The target is a sugar O-acetyltransferase from Dialister.

Target sequence: MDVFEEIWKTGTYDMESPAAGAVRQELGRSAQLCWEINGTDPLYHGEINDLIRELLPEFPEGSVMVPPFHIDMGRFMYVGKKCYINYGLSVMSLGGVIIKDNVMIGPNVTILTVNHDPKKLTIIHPSPVIIQSNAWIGANVSILPGVTIGEGAVIGTGSIVTRDVPAHAIAVGNPAKVVKYVG

The starting design is a 73-residue minibinder: MEEYSFELSEEDLEDIVPQYMKVFEDEDNVEFEIDGLILYVTVYPIEDTEDNELKLILIDMLLEFLAFMALNN

Predicted starting complex, target first:
């Protein structure tokens, strides 16, 4: 069984376990690729996109992800078609990050998929983040582990999303609260 | 009032812009007009009150994303 399959099945990653080797290897691979991408002349769009496709599985033609960004485990981040992702993205993706089609993400968004166990800090609990199609994520939003952003949802700039946001909801604040539904 | 224009792809005008127009369909401070590949957005004055904070946030997001799409045409 793949080390990562075990981590997701058990909901636990022990940093002191034999699984740590594979985790460090993927962290290293992703750090190197992000470093290369972020140091590439931004006018070299083709080279940047080729490196993004090396970092992420199946990054589609027609989606845009603007450097600089930091994705710690690119292998577990998926981006759908026709997405526009502005600069400054920060992702911790051991728990999995799934971004569906036609998603708009403003600058400096943070996506987290891991928590440390409060009783033993070497234990990490992964939990996925899912951003459904047509979601609209404002600048400087933080999305916490295990959150699903529903289809067509709008997250206002600067929000901290701690819980699922329903489809077509508009949510703002820290913690983010639904304040309205799209008409 | 402020007027903005964005040259967008046919695909963005068909697949994304209608979603944005729907977000603002009940707002009287924002108007949209499409002429060919150019999206015109008119923003009318909005009083700086607590009741209008959400409108101001959404309008800022709208303009930022339209500019982003236009630059990546």
């Amino acid at each position: 069984m793949d080390v990562f399959e075990e981590i997701w099945k058990t909901g636990t990653y022990d940093m002191e376990s034999p699984a740590a080797g594979a985790v460090r290897q993927e962290l290293g691979r992703s750090a190197q690729l992000c470093w290369e991408i972020n140091g590439t002349d931004p006018l070299y769009h083709g080279e940047i996109n080729d490196l993004i496709r090396e970092l992420l599985p199946e990054f589609p033609e027609g989606s845009v992800m603007v450097p600089p960004f930091h994705i710690d485990m690119g292998r577990f981040m998926y981006v759908g078609k026709k997405c526009y992702i502005n600069y400054g993205l920060s992702v911790m993706s051991l728990g999995g990050v799934i971004i569906k089609d036609n998603v708009m993400i403003g600058p400096n968004v943070t996506i987290l998929t891991v928590n440390h166990d409060p009783k033993k800090l070497t234990i990490i609990h992964p939990s996925p983040v899912i951003i459904q199609s047509n979601a609209w994520i404002g600048a400087n939003v933080s999305i916490l582990p295990g959150v699903t952003i529903g289809e067509g949802a709008v997250i206002g700039t600067g929000s901290i999303v701690t819980r699922d946001v329903p489809a077509h909801a508009i949510a703002v604040g820290n913690p983010a609260k639904v304040v309205k539904y799209v008409g | 009032m402020e007027e903005y224009s964005f040259e967008l792809s046919e695909e963005d005008l068909e697949d994304i812009v209608p979603q944005y127009m729907k977000v603002f369909e009940d707002e009287d401070n924002v108007e949209f007009e499409i002429d060919g590949l150019i999206l015109y957005v008119t923003v009318y004055p909005i009083e700086d009150t607590e009741d209008n904070e959400l409108k101001l946030i959404l309008i800022d997001m709208l303009l930022e994303f339209l500019a982003f799409m236009a630059l990546n045409n």

The site spans target strands bearing W136, I170 and V179 and loops bearing K82, Y84 and M104. The binder meets it with two helices, and every mutation is in the binder. All structures and mutation effects here are inferred by computation, not measured.

## Mutant 1

Binder helix 1 residues I16, Y20 and K22 rest on target Y84, W136 and V182, respectively. Is I16K/Y20F/K22E a better binder, a worse one, or equivalent?

Prediction: Better, and it becomes the running best. K16 keeps target Y84, reaches M104, and hydrogen-bonds to N102 and the K82 backbone. F20 adds target M104, while E22 stays on V182. A fuller covering of M104 may help, though no mutation is tested alone.

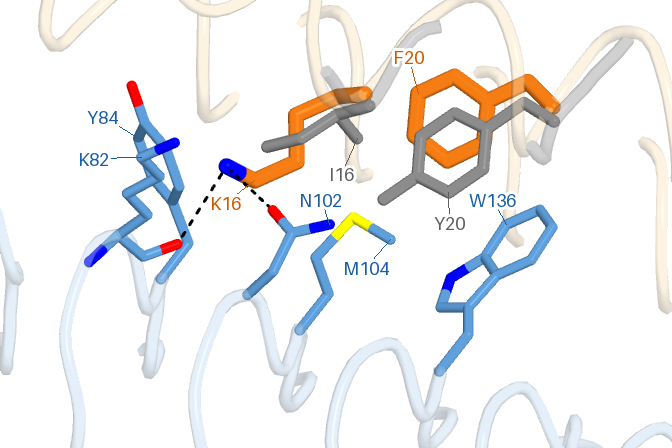
I16K and Y20F near target K82, Y84, N102, M104 and W136, with old side chains gray, new ones orange and target residues blue. Each close-up shows one of several predicted models, with close polar atoms joined by dashes; the text counts only contacts that most of the models share.

## Mutant 2

Binder loop residue E25 grazes target G183, and F68 in helix 2 lies against V64, V66, Y84, I85 and N86. How is binding affected by E25H/F68H?

Prediction: Negatively. H25 remains marginal, while H68 touches only target N86 and Y87. The smaller, polar ring probably suits the hydrophobic patch less well.

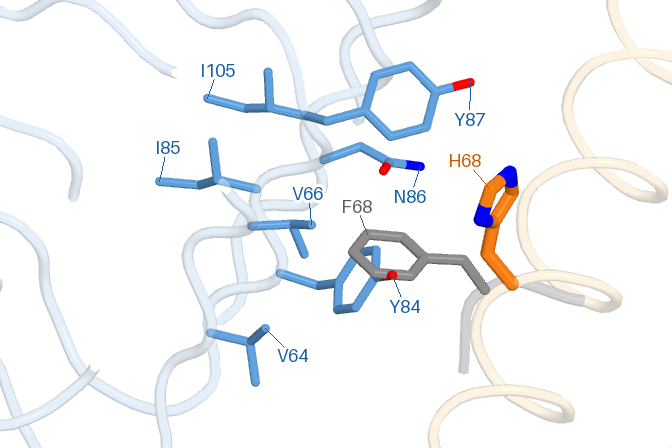
F68H beside target V64, V66, Y84, N86 and Y87.

## Mutant 3

Binder F65, a helical turn from F68, sits against target M104, I105, G106 and W136. Which binds more tightly, F65Y/F68Y or the running best?

Prediction: The running best, by far. Y65 hydrogen-bonds to the target backbone, but Y68 leaves target V64, V66 and I85, and binder D12 and K16 lose target Y84. The added hydroxyls may not fit these close quarters.

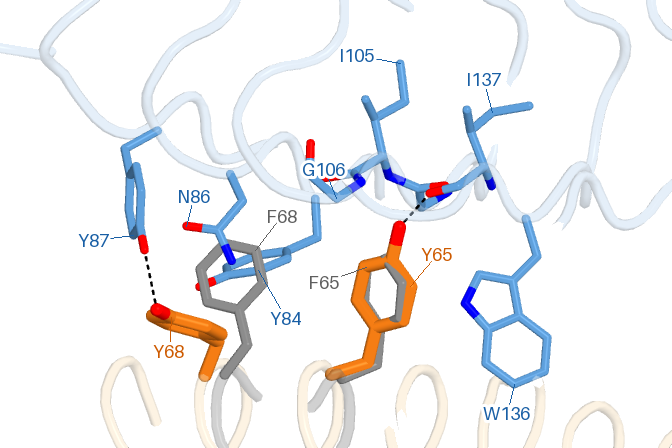
F65Y and F68Y among target Y84, Y87, M104, G106 and W136.

## Mutant 4

In binder helix 1, E11 touches target K82, F20 covers M104 and W136, E22 meets V182, and F24 brushes W136. Should we worry that E11F/F20L/E22Q/F24Q might wreck binding?

Prediction: Yes, binding worsens greatly. No reliable bound arrangement emerges, so new contacts cannot be read. Removing aromatic rings beside target W136 is one plausible cause.

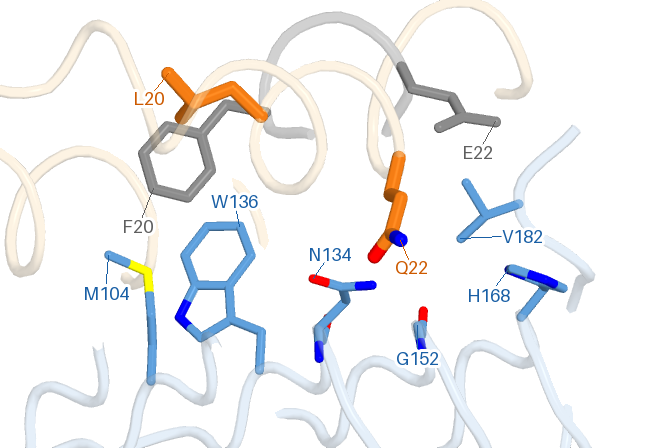
E22Q and F20L near target M104, W136 and V182.

## Mutant 5

Binder F24 and loop residue D26 only skim target W136 and G183, whereas F65 and F68 sit firmly on the target loops. Is F24Y/D26S/F65Y/F68Y better, worse or equivalent?

Prediction: Far worse. Y24 settles on target W136 and S26 hydrogen-bonds to K180, but Y68 again leaves the target valines, and binder D12 and K16 lose target Y84. The recurring tyrosine pair is the likely culprit.

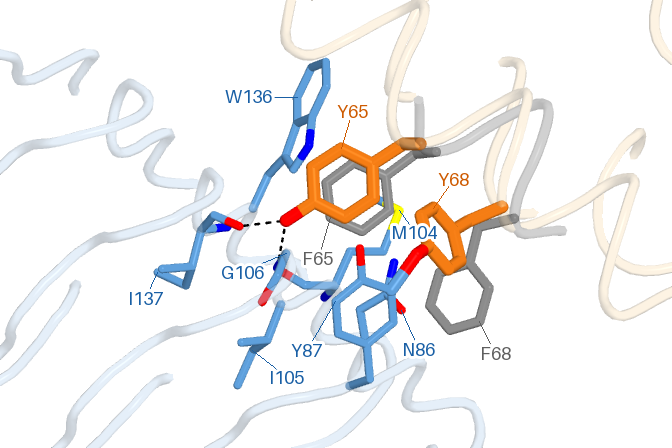
F65Y and F68Y with target N86, Y87, M104, G106 and W136.

## Mutant 6

Binder E11 touches target K82, V23 contacts W136 and V182, E27 forms a salt bridge with K180, and M69 leans on Y84. What does E11R/V23A/E27P/M69R do to binding?

Prediction: It weakens it sharply. R69 keeps target Y84, but A23 and P27 lose their contacts, and R11 brings positive charge close to target K82. Lost packing, the broken salt bridge and repulsion could all contribute.

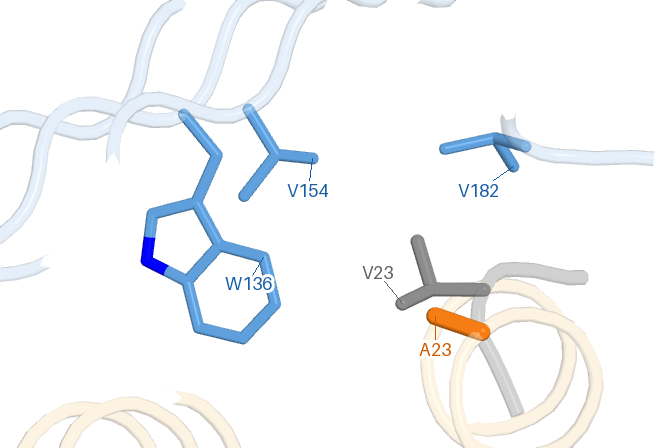
V23A beside target W136, V154 and V182.

## Mutant 7

Binder K16 hydrogen-bonds to target K82 and N102, E22 touches V182, and M69 touches Y84. Between K16L/E22K/M69I and the running best, which binds more tightly?

Prediction: Neither; they look equivalent, and the running best stays. L16 gives up the hydrogen bonds but retains target Y84 and M104, while K22 and I69 keep their predecessors' partners. This suggests that packing at position 16 matters more than hydrogen bonding.

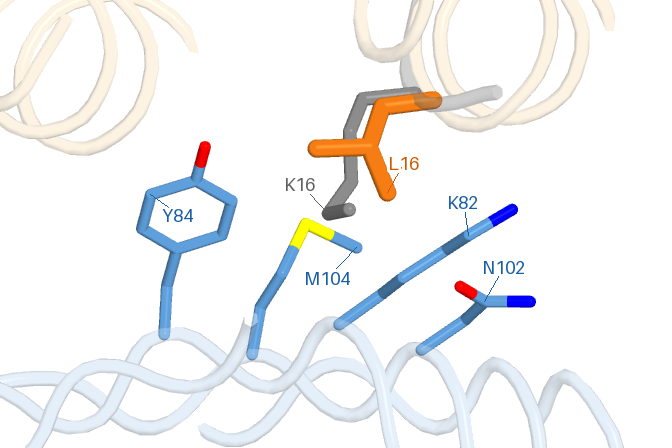
K16L near target K82, Y84, N102 and M104.

## Mutant 8

Binder E11 lies by target K82, and K16 spans K82, Y84, N102 and M104. Is E11K/K16M cause for concern?

Prediction: Yes, binding worsens. K11 places a lysine against target K82, while M16 keeps N102 and M104 but loses Y84 and the hydrogen bonds. Since the leucine-containing mutant tolerates losing those bonds, the charge reversal or the lost Y84 contact seems likelier to matter.

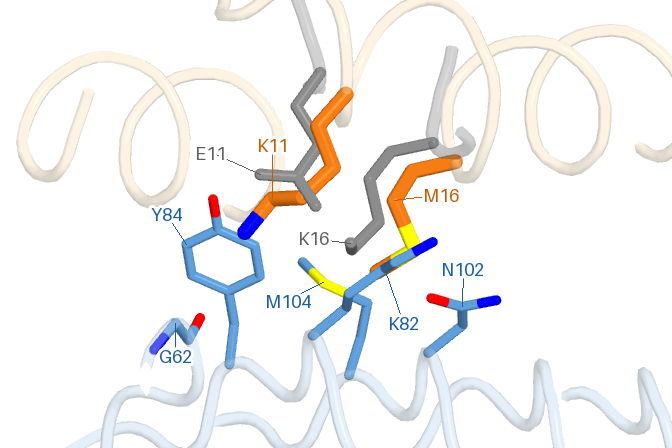
K16M and E11K near target K82, Y84, N102 and M104.

## Mutant 9

Binder F20 covers target M104 and W136, while in helix 2, L62 grazes W136 and E64 meets P107. Would you rate F20T/L62D/E64A better, worse or equivalent?

Prediction: Far worse, with no dependable placement on the target. Losing a ring and introducing a carboxylate near target W136 may spoil the hydrophobic center, or the binder's own fold.

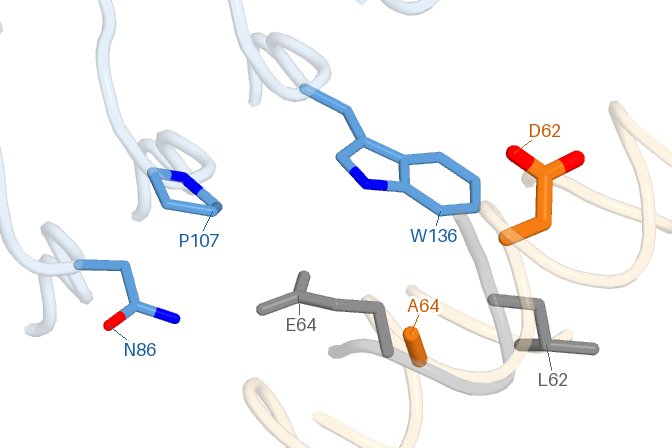
E64A and L62D, laid onto the earlier design's pose, near target N86, P107 and W136.

## Mutant 10

Binder E11 and K16 engage the target's K82 region, and F65 nestles by M104 and W136. How does binding respond to E11W/K16T/F65N?

Prediction: Very negatively, and the modelled pose is too uncertain to interpret. Small, polar asparagine is probably a poor substitute for the central phenyl ring, though the other mutations may share the blame.

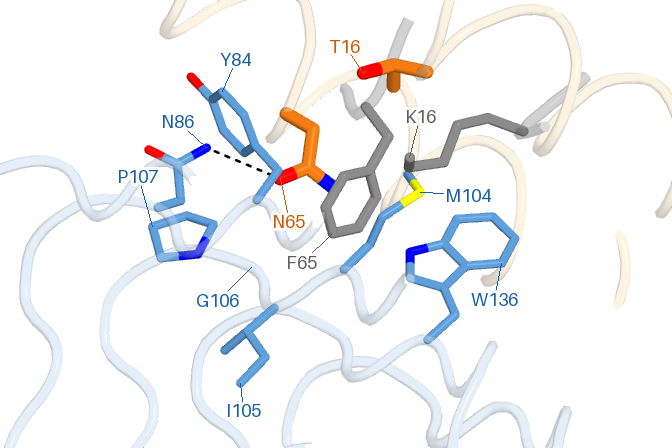
F65N and K16T near target Y84, M104, G106 and W136.

## Mutant 11

Binder D12 hydrogen-bonds to target Y84, D26 skims G183, L54 rests on V179, and F65 contacts M104 through G106 and W136. Which binds more tightly, D12K/D26Y/L54I/F65L or the running best?

Prediction: The running best. I54 adds target V172 and Y26 makes no lasting contact. K12 loses the hydrogen bond, and L65 no longer reaches target I105 or G106. Leucine seems to underfill this space, although the lost bond could also count.

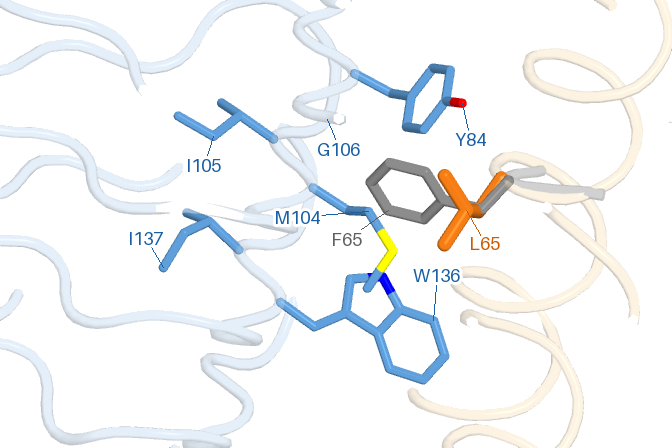
F65L among target M104, I105, G106 and W136.

## Mutant 12

Binder L54 meets target V179 near the start of helix 2, and F65 lies between M104 and W136. Might L54M/F65Y damage binding?

Prediction: Yes, severely. M54 keeps target V179, and Y65 retains the ring's contacts while hydrogen-bonding to the backbone of M104, I105 and G106. The contacts do not explain the loss. Still, all the F65Y mutants fare badly, with or without F68Y, suggesting that burying this hydroxyl costs more than its bonds return.

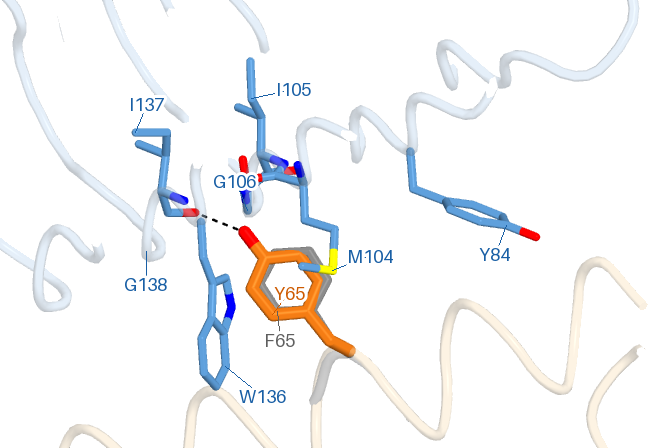
F65Y against target M104, I105, G106 and W136.

## Mutant 13

Binder E11 touches target K82, and M61 in helix 2 lies across W136, G138 and G156. Is E11Y/M61L better, worse or equivalent?

Prediction: Far worse. Y11 hydrogen-bonds to target K82, but L61 loses both glycines, and binder K16 and Q19 lose their bonds to target N102. Branched leucine probably cannot follow methionine onto the flat glycine surface, though removing the acid at 11 may also hurt.

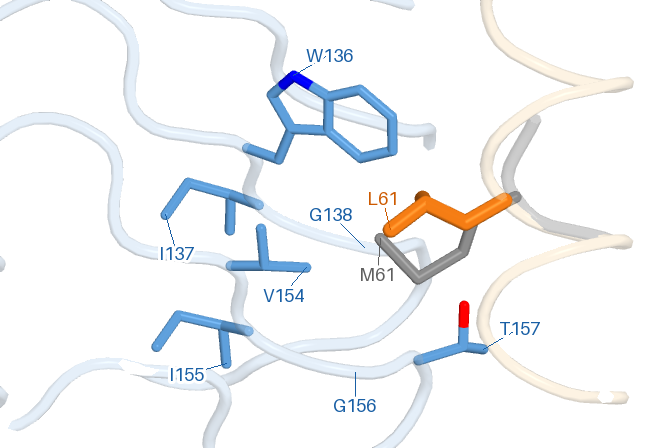
M61L beside target W136, G138 and G156.

## Mutant 14

Binder Q19 hydrogen-bonds to target N102 and the N134 backbone, while N72, at the end of helix 2, just reaches V64 and Y84. How is binding affected by Q19L/N72Y?

Prediction: Positively, making this the running best. L19 drops the hydrogen bonds but stays against target N134, Y72 covers target V64 and V66, and binder D15 gains a backbone hydrogen bond with target N102. Added nonpolar burial plausibly explains the gain, from either mutation or both.

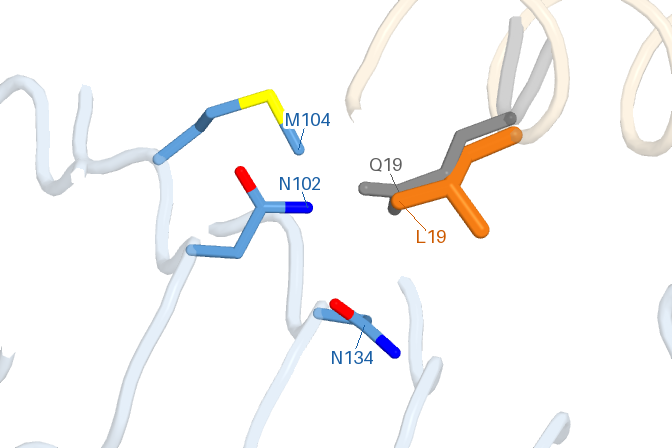
Q19L near target N102, M104 and N134.

## Mutant 15

Binder E11 touches target K82, while K55, L56 and L71 in helix 2 make no consistent target contact. Which binds more tightly, E11D/K55L/L56R/L71R or the running best?

Prediction: The mutant, which becomes the running best. D11 keeps the negative charge but only grazes target K82, and the other new residues stay off the interface. The contacts offer no explanation; effects on the binder's fold or overall charge are possible.

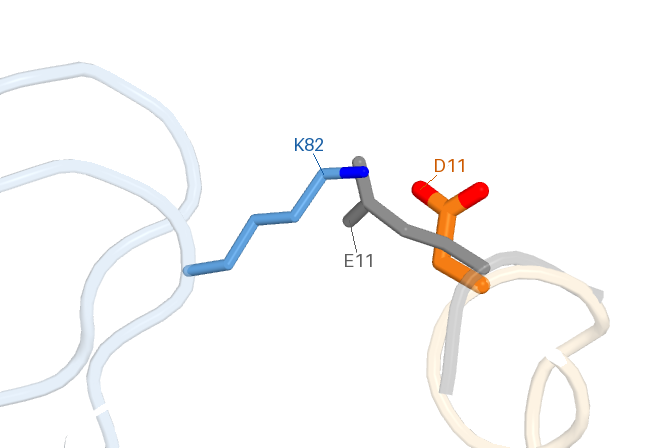
E11D beside target K82.

## What this target wants

The overall best is mutant 15, which also carries the mutations of mutants 1 and 14. It is predicted to bind far better than the start, with a confidently modelled interface.

Final sequence: MEEYSFELSEDDLEDKVPLFMEVFEDEDNVEFEIDGLILYVTVYPIEDTEDNELLRILIDMLLEFLAFMARYN

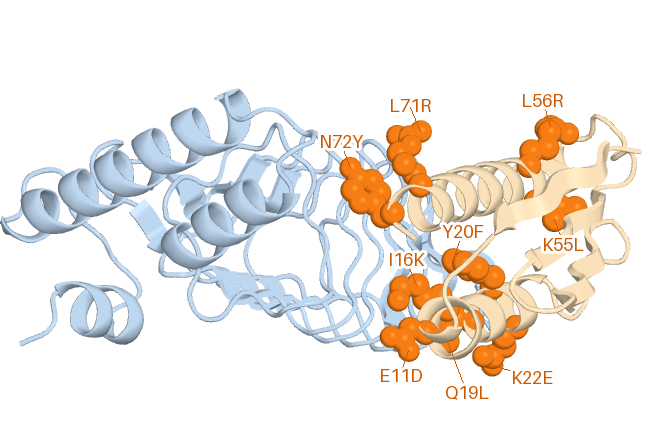
The final complex, with the target pale blue, the binder pale orange and side chains that differ from the start as orange spheres.

The predictions favor a hydrophobic center around target M104 and W136, covered by binder F20, V23, M61 and F65. Position 65 appears to need phenylalanine, and 61 a slender, flexible side chain. Binder F68 and Y72 cover target V64 and V66, while L54 and L58 extend the nonpolar surface to target V179 and I170.

At the rim, the favored designs keep acids at binder 11, 15 and 27 near target K82 and K180, and D12 hydrogen-bonded to target Y84. Lysine or leucine appears acceptable at binder 16, and leucine at 19.

The predictions argue against tyrosine at binder 65, polar rings at 68, positive charge at 11, and smaller or charged residues around target W136. Because the mutations come in groups, these preferences are inferences, but extra hydrogen bonds repeatedly fail to guarantee better predicted binding.